# Side-chain replacements in a nanobody against a Viridibacillus YgiT-type zinc finger protein

The surface covered by the starting binder comprised one face of a helix, parts of the neighbouring strands and the N-terminus of its target, a YgiT-type zinc finger domain-containing protein from Viridibacillus. The binder was a nanobody (VHH) of 120 residues. All structures and effects on binding were computed predictions, not laboratory measurements.

Target sequence: MICGKCDCEKKPALVVQNFKLNGGELHIQNIPSSLCDCDVWIAPSIRMELQRYATENSHLQGIHNISFEEI

Starting binder: QVQLVESGGGMVQPGGSLRLSCAASGFTIEDYDTSWVRRAPGKGPEWVSTIDADGGVKDYADSVKGRFTISRDNAKNTLYLQMNSLKPEDTALYYCAKDKEEQDLLGWYWGQGTQVTVSS

The two are predicted to dock like this:
């Protein structure tokens, strides 16, 4: 995959995304991504799963850590 | 407000072609990355293709390269997916998706999807 911003090849990586919930935080680790010096790209299909999980768990309190493969 | 309406799905034999359309409203399609995502029966969502806002660079999953072409018509505010050389494994519900602003990780939008069935 070529980055549209800098024309360099993006490489596979695992990243973390942190989501603020209603009184809590959800930290999802090991998210598949494509990465270059200027950008990180997380596929729309993966973003769909992140959004689903965060919405279903919006009631959680405190900081919760989970791996993407477990959601 | 933001709406995405997919159409153009149907039943087709292996080797056939279909063109999917995604009519967008509530935003200007050329200002955002827009994508096709598909969900096969019993499977999770799978990214198919993206056309980015900056310069309209197109990208494809390896499984569809050379067979599918993403495009957009900015005057009609519509995203397209031309699907050629269809295979049974392309059978899925196809969604178009609007990318979010950089800081809105939950601001993705998708339509209801249009069904594509490739069967002999």
């Amino acid at each position: 995959m070529i980055c549209g911003k800098c024309d360099c090849e993006k490489k596979p990586a695992l990243v973390v995304q942190n989501f603020k919930l209603n009184g809590g935080e959800l930290h999802i680790q090991n998210i598949p991504s494509s990465l270059c010096d200027c950008d990180v790209w997380i596929a729309p299909s993966i973003r769909m799963e992140l959004q689903r999980y965060a919405t279903e768990n919006s009631h959680l309190q405190g900081i919760h850590n989970i791996s993407f493969e477990e959601i | 407000q933001v709406q995405l309406v997919e159409s153009g799905g149907g039943m087709v034999q292996p080797g056939g072609s279909l063109r999917l359309s995604c009519a967008a409203s509530g935003f200007t399609i050329e200002d955002y990355d827009t994508s096709w995502v598909r969900r096969a029966p019993g499977k999770g969502p799978e990214w198919v293709s993206t056309i980015d806002a900056d310069g309209g660079v197109k990208d494809y999953a390896d499984s569809v390269k050379g067979r599918f072409t993403i495009s957009r018509d900015n005057a009609k505010n519509t995203l397209y997916l031309q699907m050629n050389s269809l295979k049974p494994e392309d059978t899925a519900l196809y969604y178009c998706a609007k990318d979010k602003e950089e800081q809105d990780l939950l601001g993705w939008y998708w339509g209801q999807g249009t069904q594509v069935t490739v069967s002999s």

Residues are numbered sequentially along each chain, not by an antibody scheme. At the start, binder framework residues V37, P45, W47 and W110 together covered target W41, P44, S45, M48 and E49, while CDR3 reached target Q17, F19, P44, R47 and Q51. Each step made one replacement in the template, meaning the best design up to that point.

## 1. S35V

The S35V variant was predicted to lose affinity. In CDR1, S35 had rested against target P44, but the valine variant could not be placed on the target with confidence. A branched side chain may have been too bulky so close to the proline ring. The template kept serine.

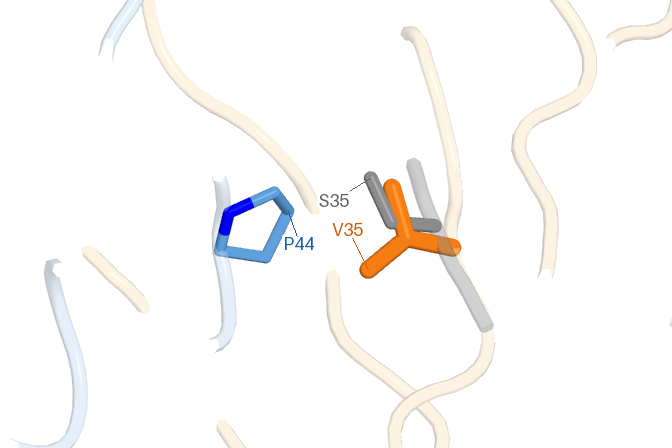
Binder S35V beside target P44, with the old side chain in gray, the new one in orange and target residues in blue. Throughout, dashed lines are the polar contacts of just the one model drawn; the description keeps to bonds found in a majority of the models.

## 2. L106S

L106S left predicted binding about equal to that of the template. The CDR3 leucine had lain against target F19 and Q51, with a backbone hydrogen bond to Q51, whereas serine held no persistent contact. Binder L105 now packed on Q51 and binder D99 hydrogen-bonded to target W41, which may have compensated. The replacement was not carried forward.

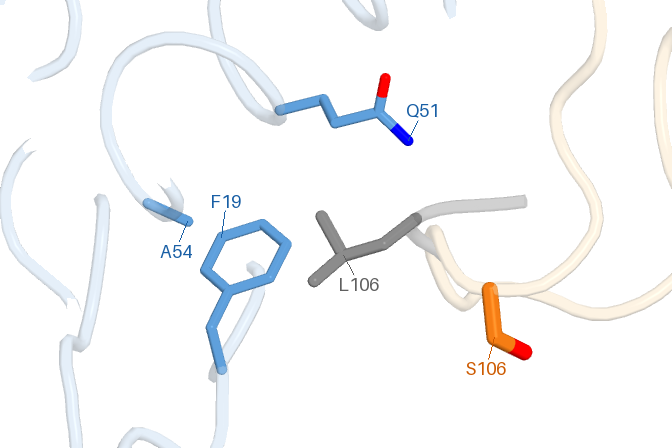
Binder L106S with target F19, Q51 and A54.

## 3. W108Q

With W108Q, the binder was expected to bind about as strongly as before. Glutamine preserved this CDR3 position's packing on target P44 and R47 and added a hydrogen bond to the P44 backbone. Binder D99 also gained a salt bridge with R47. The large indole ring therefore seemed dispensable, but the template was unchanged.

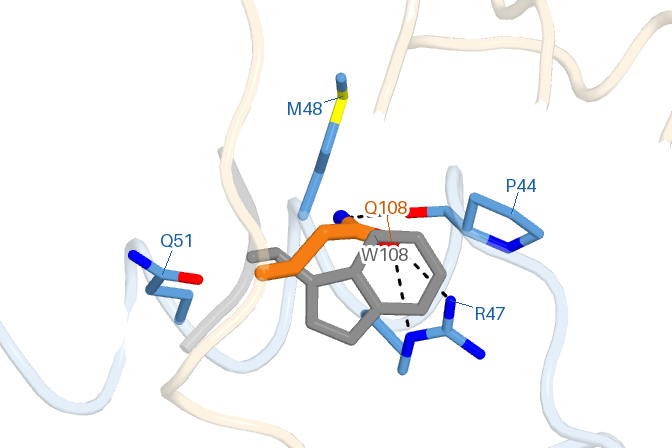
Binder W108Q with target P44, R47, M48 and Q51.

## 4. V57R

V57R moved predicted binding up relative to the template. In CDR2, valine had only grazed target G4, while the longer, positively charged arginine formed a salt bridge with target D7. Binder D99 also paired with target R47. Better reach and charge complementarity at the target's N-terminal loop probably contributed, and V57R entered the template.

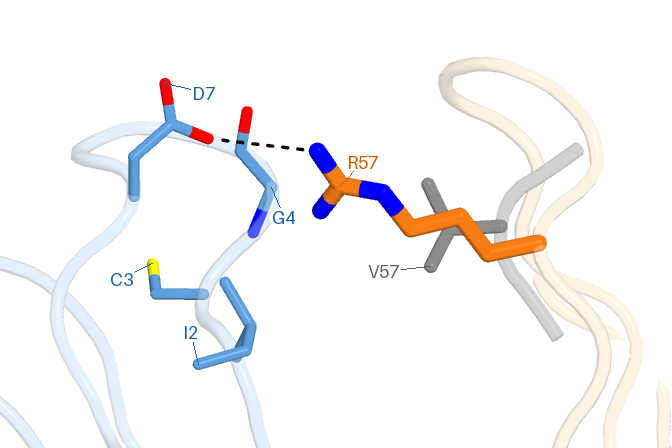
Binder V57R with target I2, C3, G4 and D7.

## 5. D99H

Introducing D99H sharply lowered predicted binding. In the template, this CDR3 aspartate hydrogen-bonded to target W41 and formed a salt bridge with target R47. The histidine variant gave no reliable binding arrangement, so its contacts could not be assessed. A larger, mostly neutral ring was probably a poor substitute for a compact carboxylate, and D99 stayed.

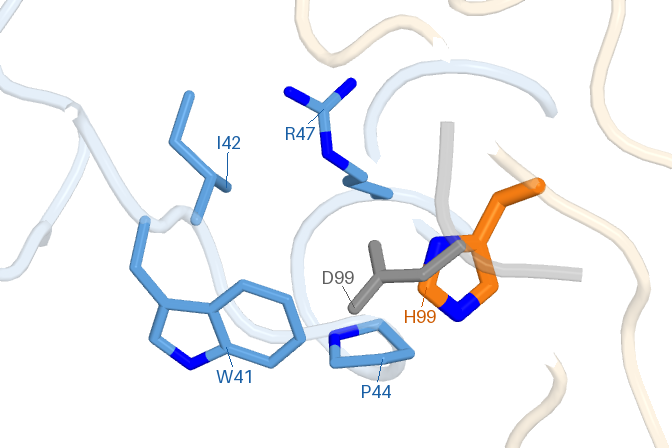
Binder D99H with target W41, I42, P44 and R47.

## 6. D99W

The D99W variant showed a large loss of predicted affinity. Tryptophan removed the carboxylate that had engaged target W41 and R47, and the binder's position on the target again became uncertain. The bulky indole may not have fitted the space occupied by aspartate. The replacement was set aside.

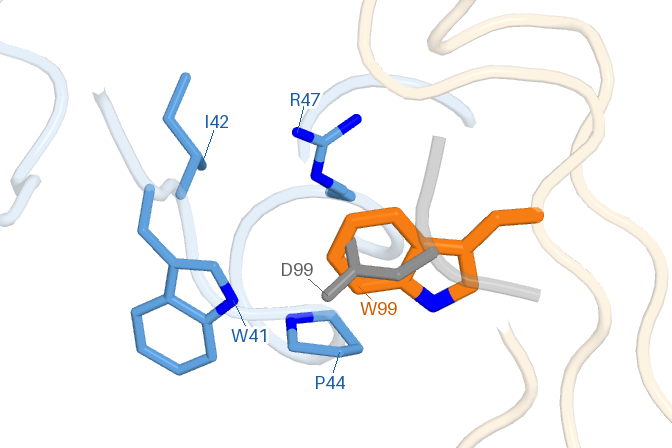
Binder D99W with target W41, I42, P44 and R47.

## 7. D99F

D99F made the modelled binder less potent than the template, though the drop was smaller than with histidine or tryptophan. Phenylalanine packed on target R47 but could reproduce neither the salt bridge nor the hydrogen bond to target W41. Binder Y95 and W108 also lost their packing on target M48 and L50, respectively. Rings appeared to fit this polar site poorly, and aspartate was retained.

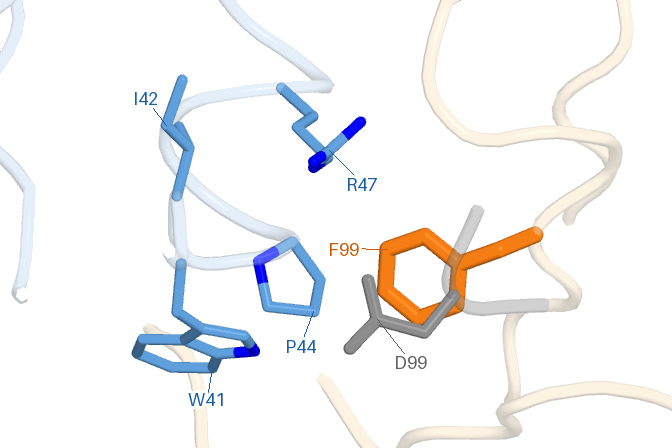
Binder D99F with target W41, I42, P44 and R47.

## 8. R57L

With R57L, the binder was predicted to bind less strongly. The salt bridge with target D7 disappeared, and leucine found no lasting contact in its place. Like the original valine, it was probably too short and nonpolar to engage this loop. Arginine remained in the template.

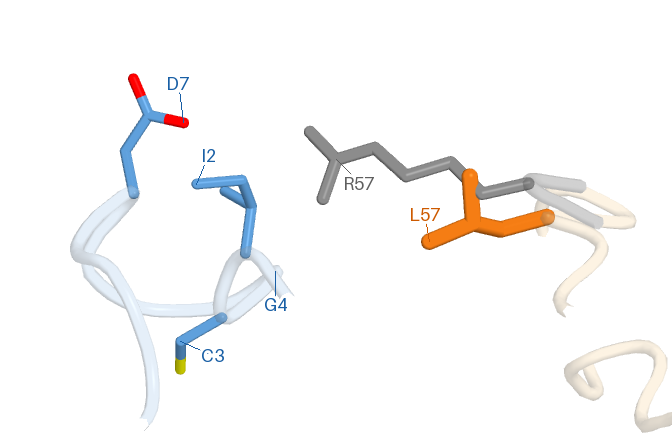
Binder R57L with target I2, C3, G4 and D7.

## 9. W108I

W108I brought computed binding above that of the template. Tryptophan had by then lain against target F19, R47 and L50. Isoleucine instead packed on target P44 and R47, keeping the backbone hydrogen bond to target Q51.

Binder L106 gained packing on target F19, while binder P45 and Y95 lost theirs on target M48 and binder L105 lost its backbone hydrogen bond to Q51. Despite these losses, the smaller hydrophobic side chain may have seated CDR3 better along the helix. W108I was carried forward.

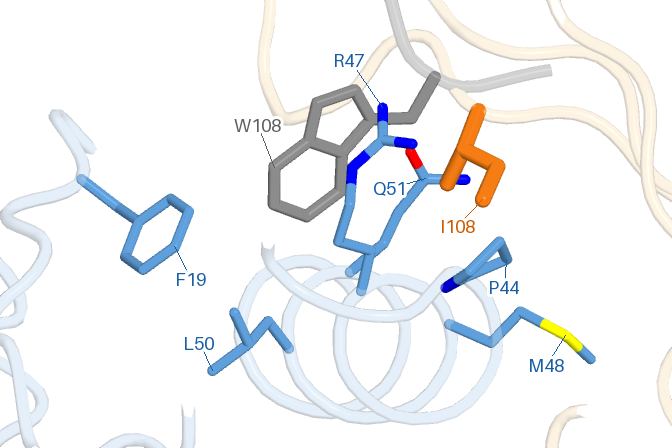
Binder W108I with target F19, P44, R47, M48, L50 and Q51.

## 10. D52H

Introducing D52H raised predicted binding. The CDR2 aspartate had made no consistent contact, and histidine only brushed target W41, while binder D99 gained packing on target R47. An imidazole may be a better neighbour for tryptophan than a carboxylate was, although such light contact did not fully explain the gain. H52 joined the template.

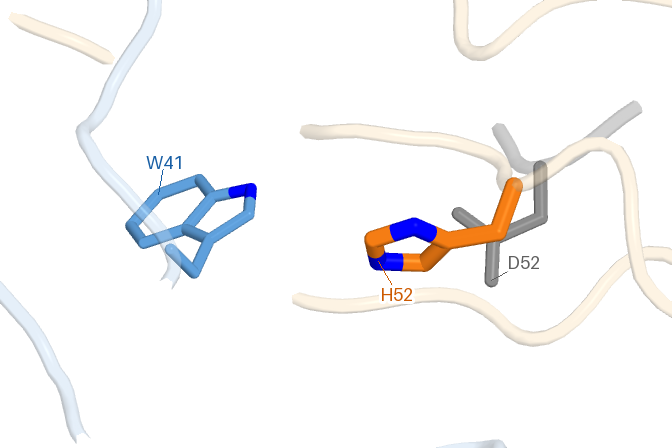
Binder D52H beside target W41.

## 11. R57W

The R57W variant lost affinity in the prediction. In this template, arginine hydrogen-bonded to the backbone of target I2 rather than pairing with target D7. Tryptophan gave up that bond and lay against target G4. Packing on glycine, which lacks a side chain, apparently offered too little in exchange, and R57 was kept.

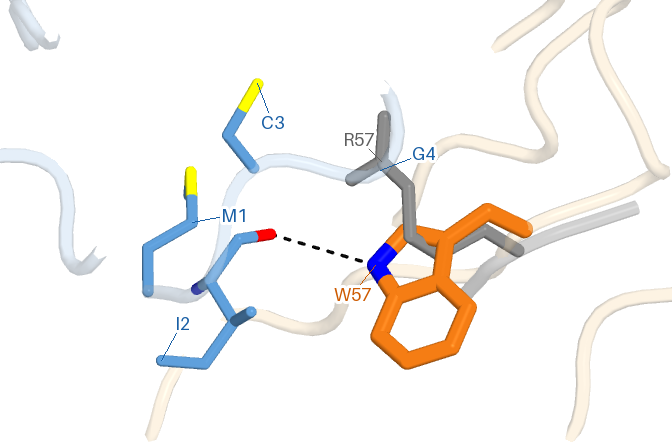
Binder R57W with target M1, I2, C3 and G4.

## 12. R57Y

R57Y was predicted to render the binder less potent than the template. Tyrosine also settled against target G4, and its hydroxyl did not restore the hydrogen bond to the target I2 backbone. Taken with valine, leucine and tryptophan, this suggested that the loop preferred a long, flexible, positively charged donor. The template was unchanged.

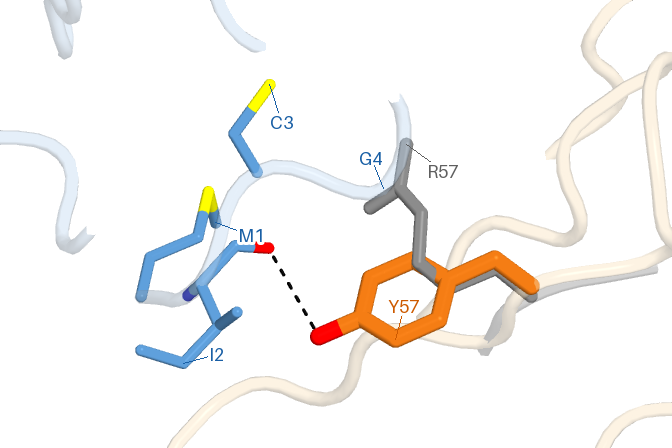
Binder R57Y with target M1, I2, C3 and G4.

## 13. D59S

With D59S, the binder was expected to bind less strongly. The CDR2 aspartate had packed against target M1, which the shorter serine scarcely reached. Reduced packing was a plausible cause, although an effect of the lost charge could not be excluded. D59 was retained.

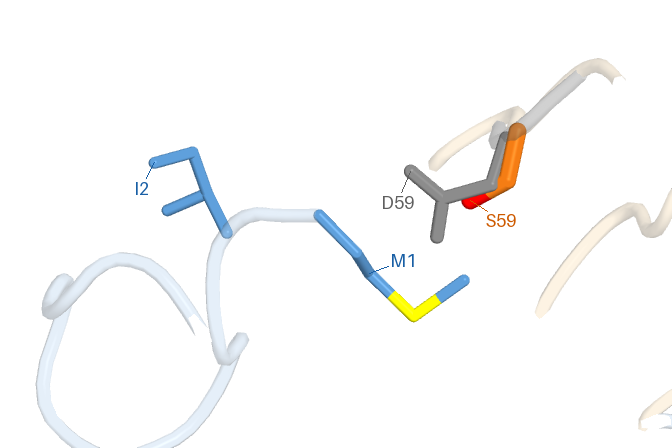
Binder D59S with target M1 and I2.

## 14. I108V

I108V left computed binding roughly flat against the template. Valine kept the packing on target R47 and M48 and the backbone hydrogen bond to target Q51, but no longer packed on P44 or Q51. Binder L105 lost its packing on target F19, while binder G107 gained a backbone hydrogen bond to target R47. These changes may have offset one another, and isoleucine stayed.

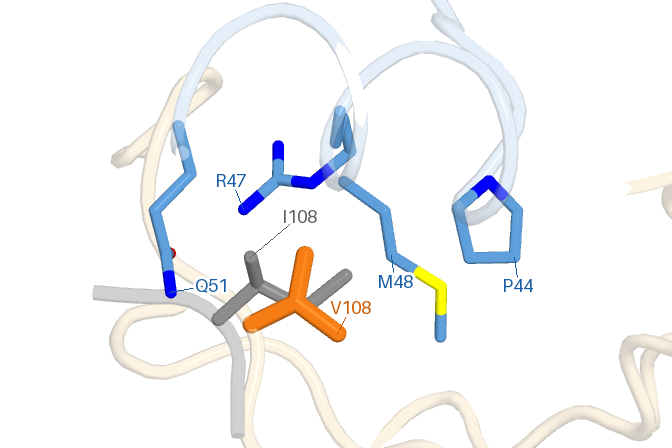
Binder I108V with target P44, R47, M48 and Q51.

## 15. K100P

Introducing K100P raised modelled binding. The CDR3 lysine had no stable partner on the target, whereas proline packed on target R47. Binder L105 gained a backbone hydrogen bond to R47, and binder R57 gained packing on target G4.

Proline may have stiffened the loop favorably, and it removed a positive charge near R47. Binder D99 lost both its packing and its salt bridge with R47, suggesting that this bridge was not essential. K100P was carried forward.

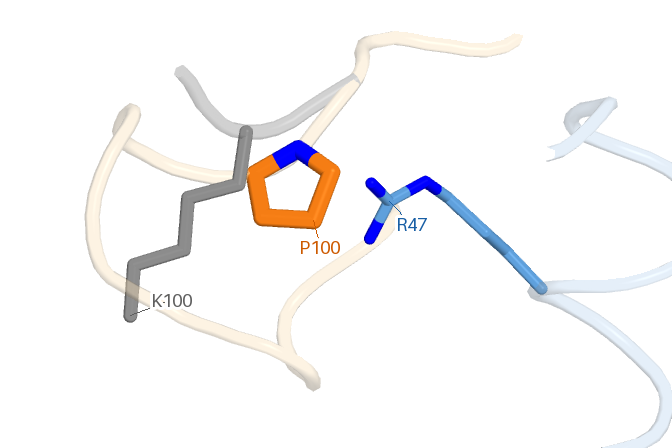
Binder K100P beside target R47.

## 16. H52L

The H52L variant was computed to lose affinity. Histidine packed on target W41 in this template, while leucine made no sustained contact, and binder R57 lost its packing on target G4. Since neither aspartate nor leucine engaged W41, the flat histidine ring probably suited that surface better. H52 was kept.

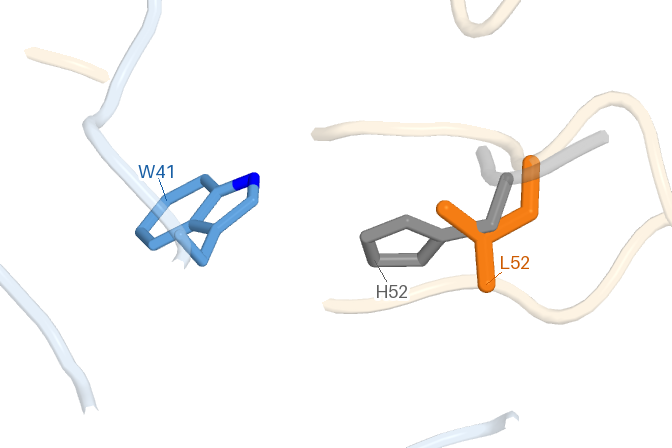
Binder H52L beside target W41.

## 17. A97Y

A97Y made the binder less potent than the template in the prediction. At the base of CDR3, alanine had only lightly touched target P44 and M48. Tyrosine packed on target P44, R47 and M48 and hydrogen-bonded to target Q51.

However, binder W47 and L106 lost their packing on target A43 and Q51, respectively, and binder L105 lost its backbone hydrogen bond to R47. The large ring may have made its contacts by displacing its neighbours. Alanine was retained.

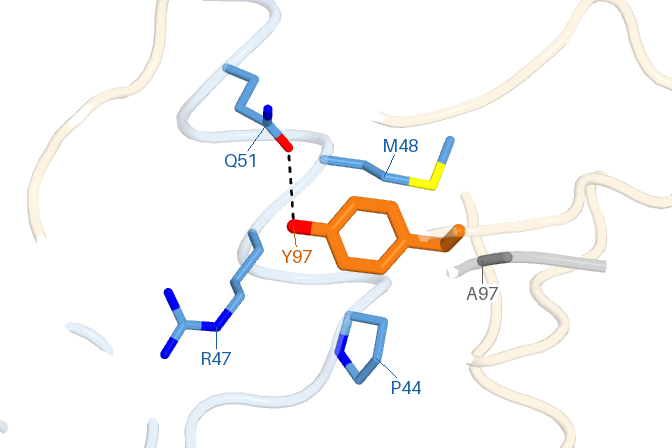
Binder A97Y with target P44, R47, M48 and Q51.

## The final design and what the predictions favored

The highest-ranked design carried D52H, V57R, K100P and W108I. Its predicted binding was far better than that of the start, and its interface was modelled with confidence.

Final binder: QVQLVESGGGMVQPGGSLRLSCAASGFTIEDYDTSWVRRAPGKGPEWVSTIHADGGRKDYADSVKGRFTISRDNAKNTLYLQMNSLKPEDTALYYCAKDPEEQDLLGIYWGQGTQVTVSS

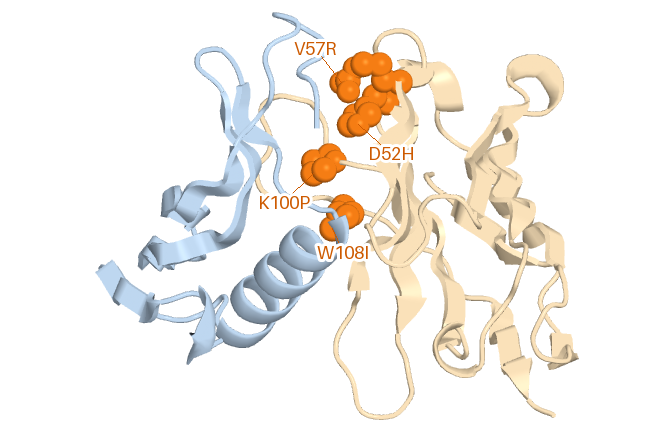
The whole final complex, with the target in pale blue, the binder in pale orange and the side chains that differ from the start as orange spheres.

The predictions favored a largely hydrophobic cover over the target helix and adjacent strands. Binder V37, P45, W47 and W110, which were never varied, supplied the framework's share. In CDR3, L105 and L106 reached target F19, and backbone hydrogen bonds tied the loop to target R47 and Q51. A compact aliphatic residue, isoleucine or valine, suited binder position 108. Proline outranked lysine at 100, and serine was tolerated at 106 in the starting design.

In CDR2, the predictions favored histidine at 52 against target W41, arginine at 57 for polar contact with the target's N-terminal loop, and aspartate over serine at 59 beside target M1. They disfavored leucine at 52, aliphatic or aromatic residues at 57, and added bulk in place of binder S35, A97 or D99, even where the larger side chain made new contacts of its own.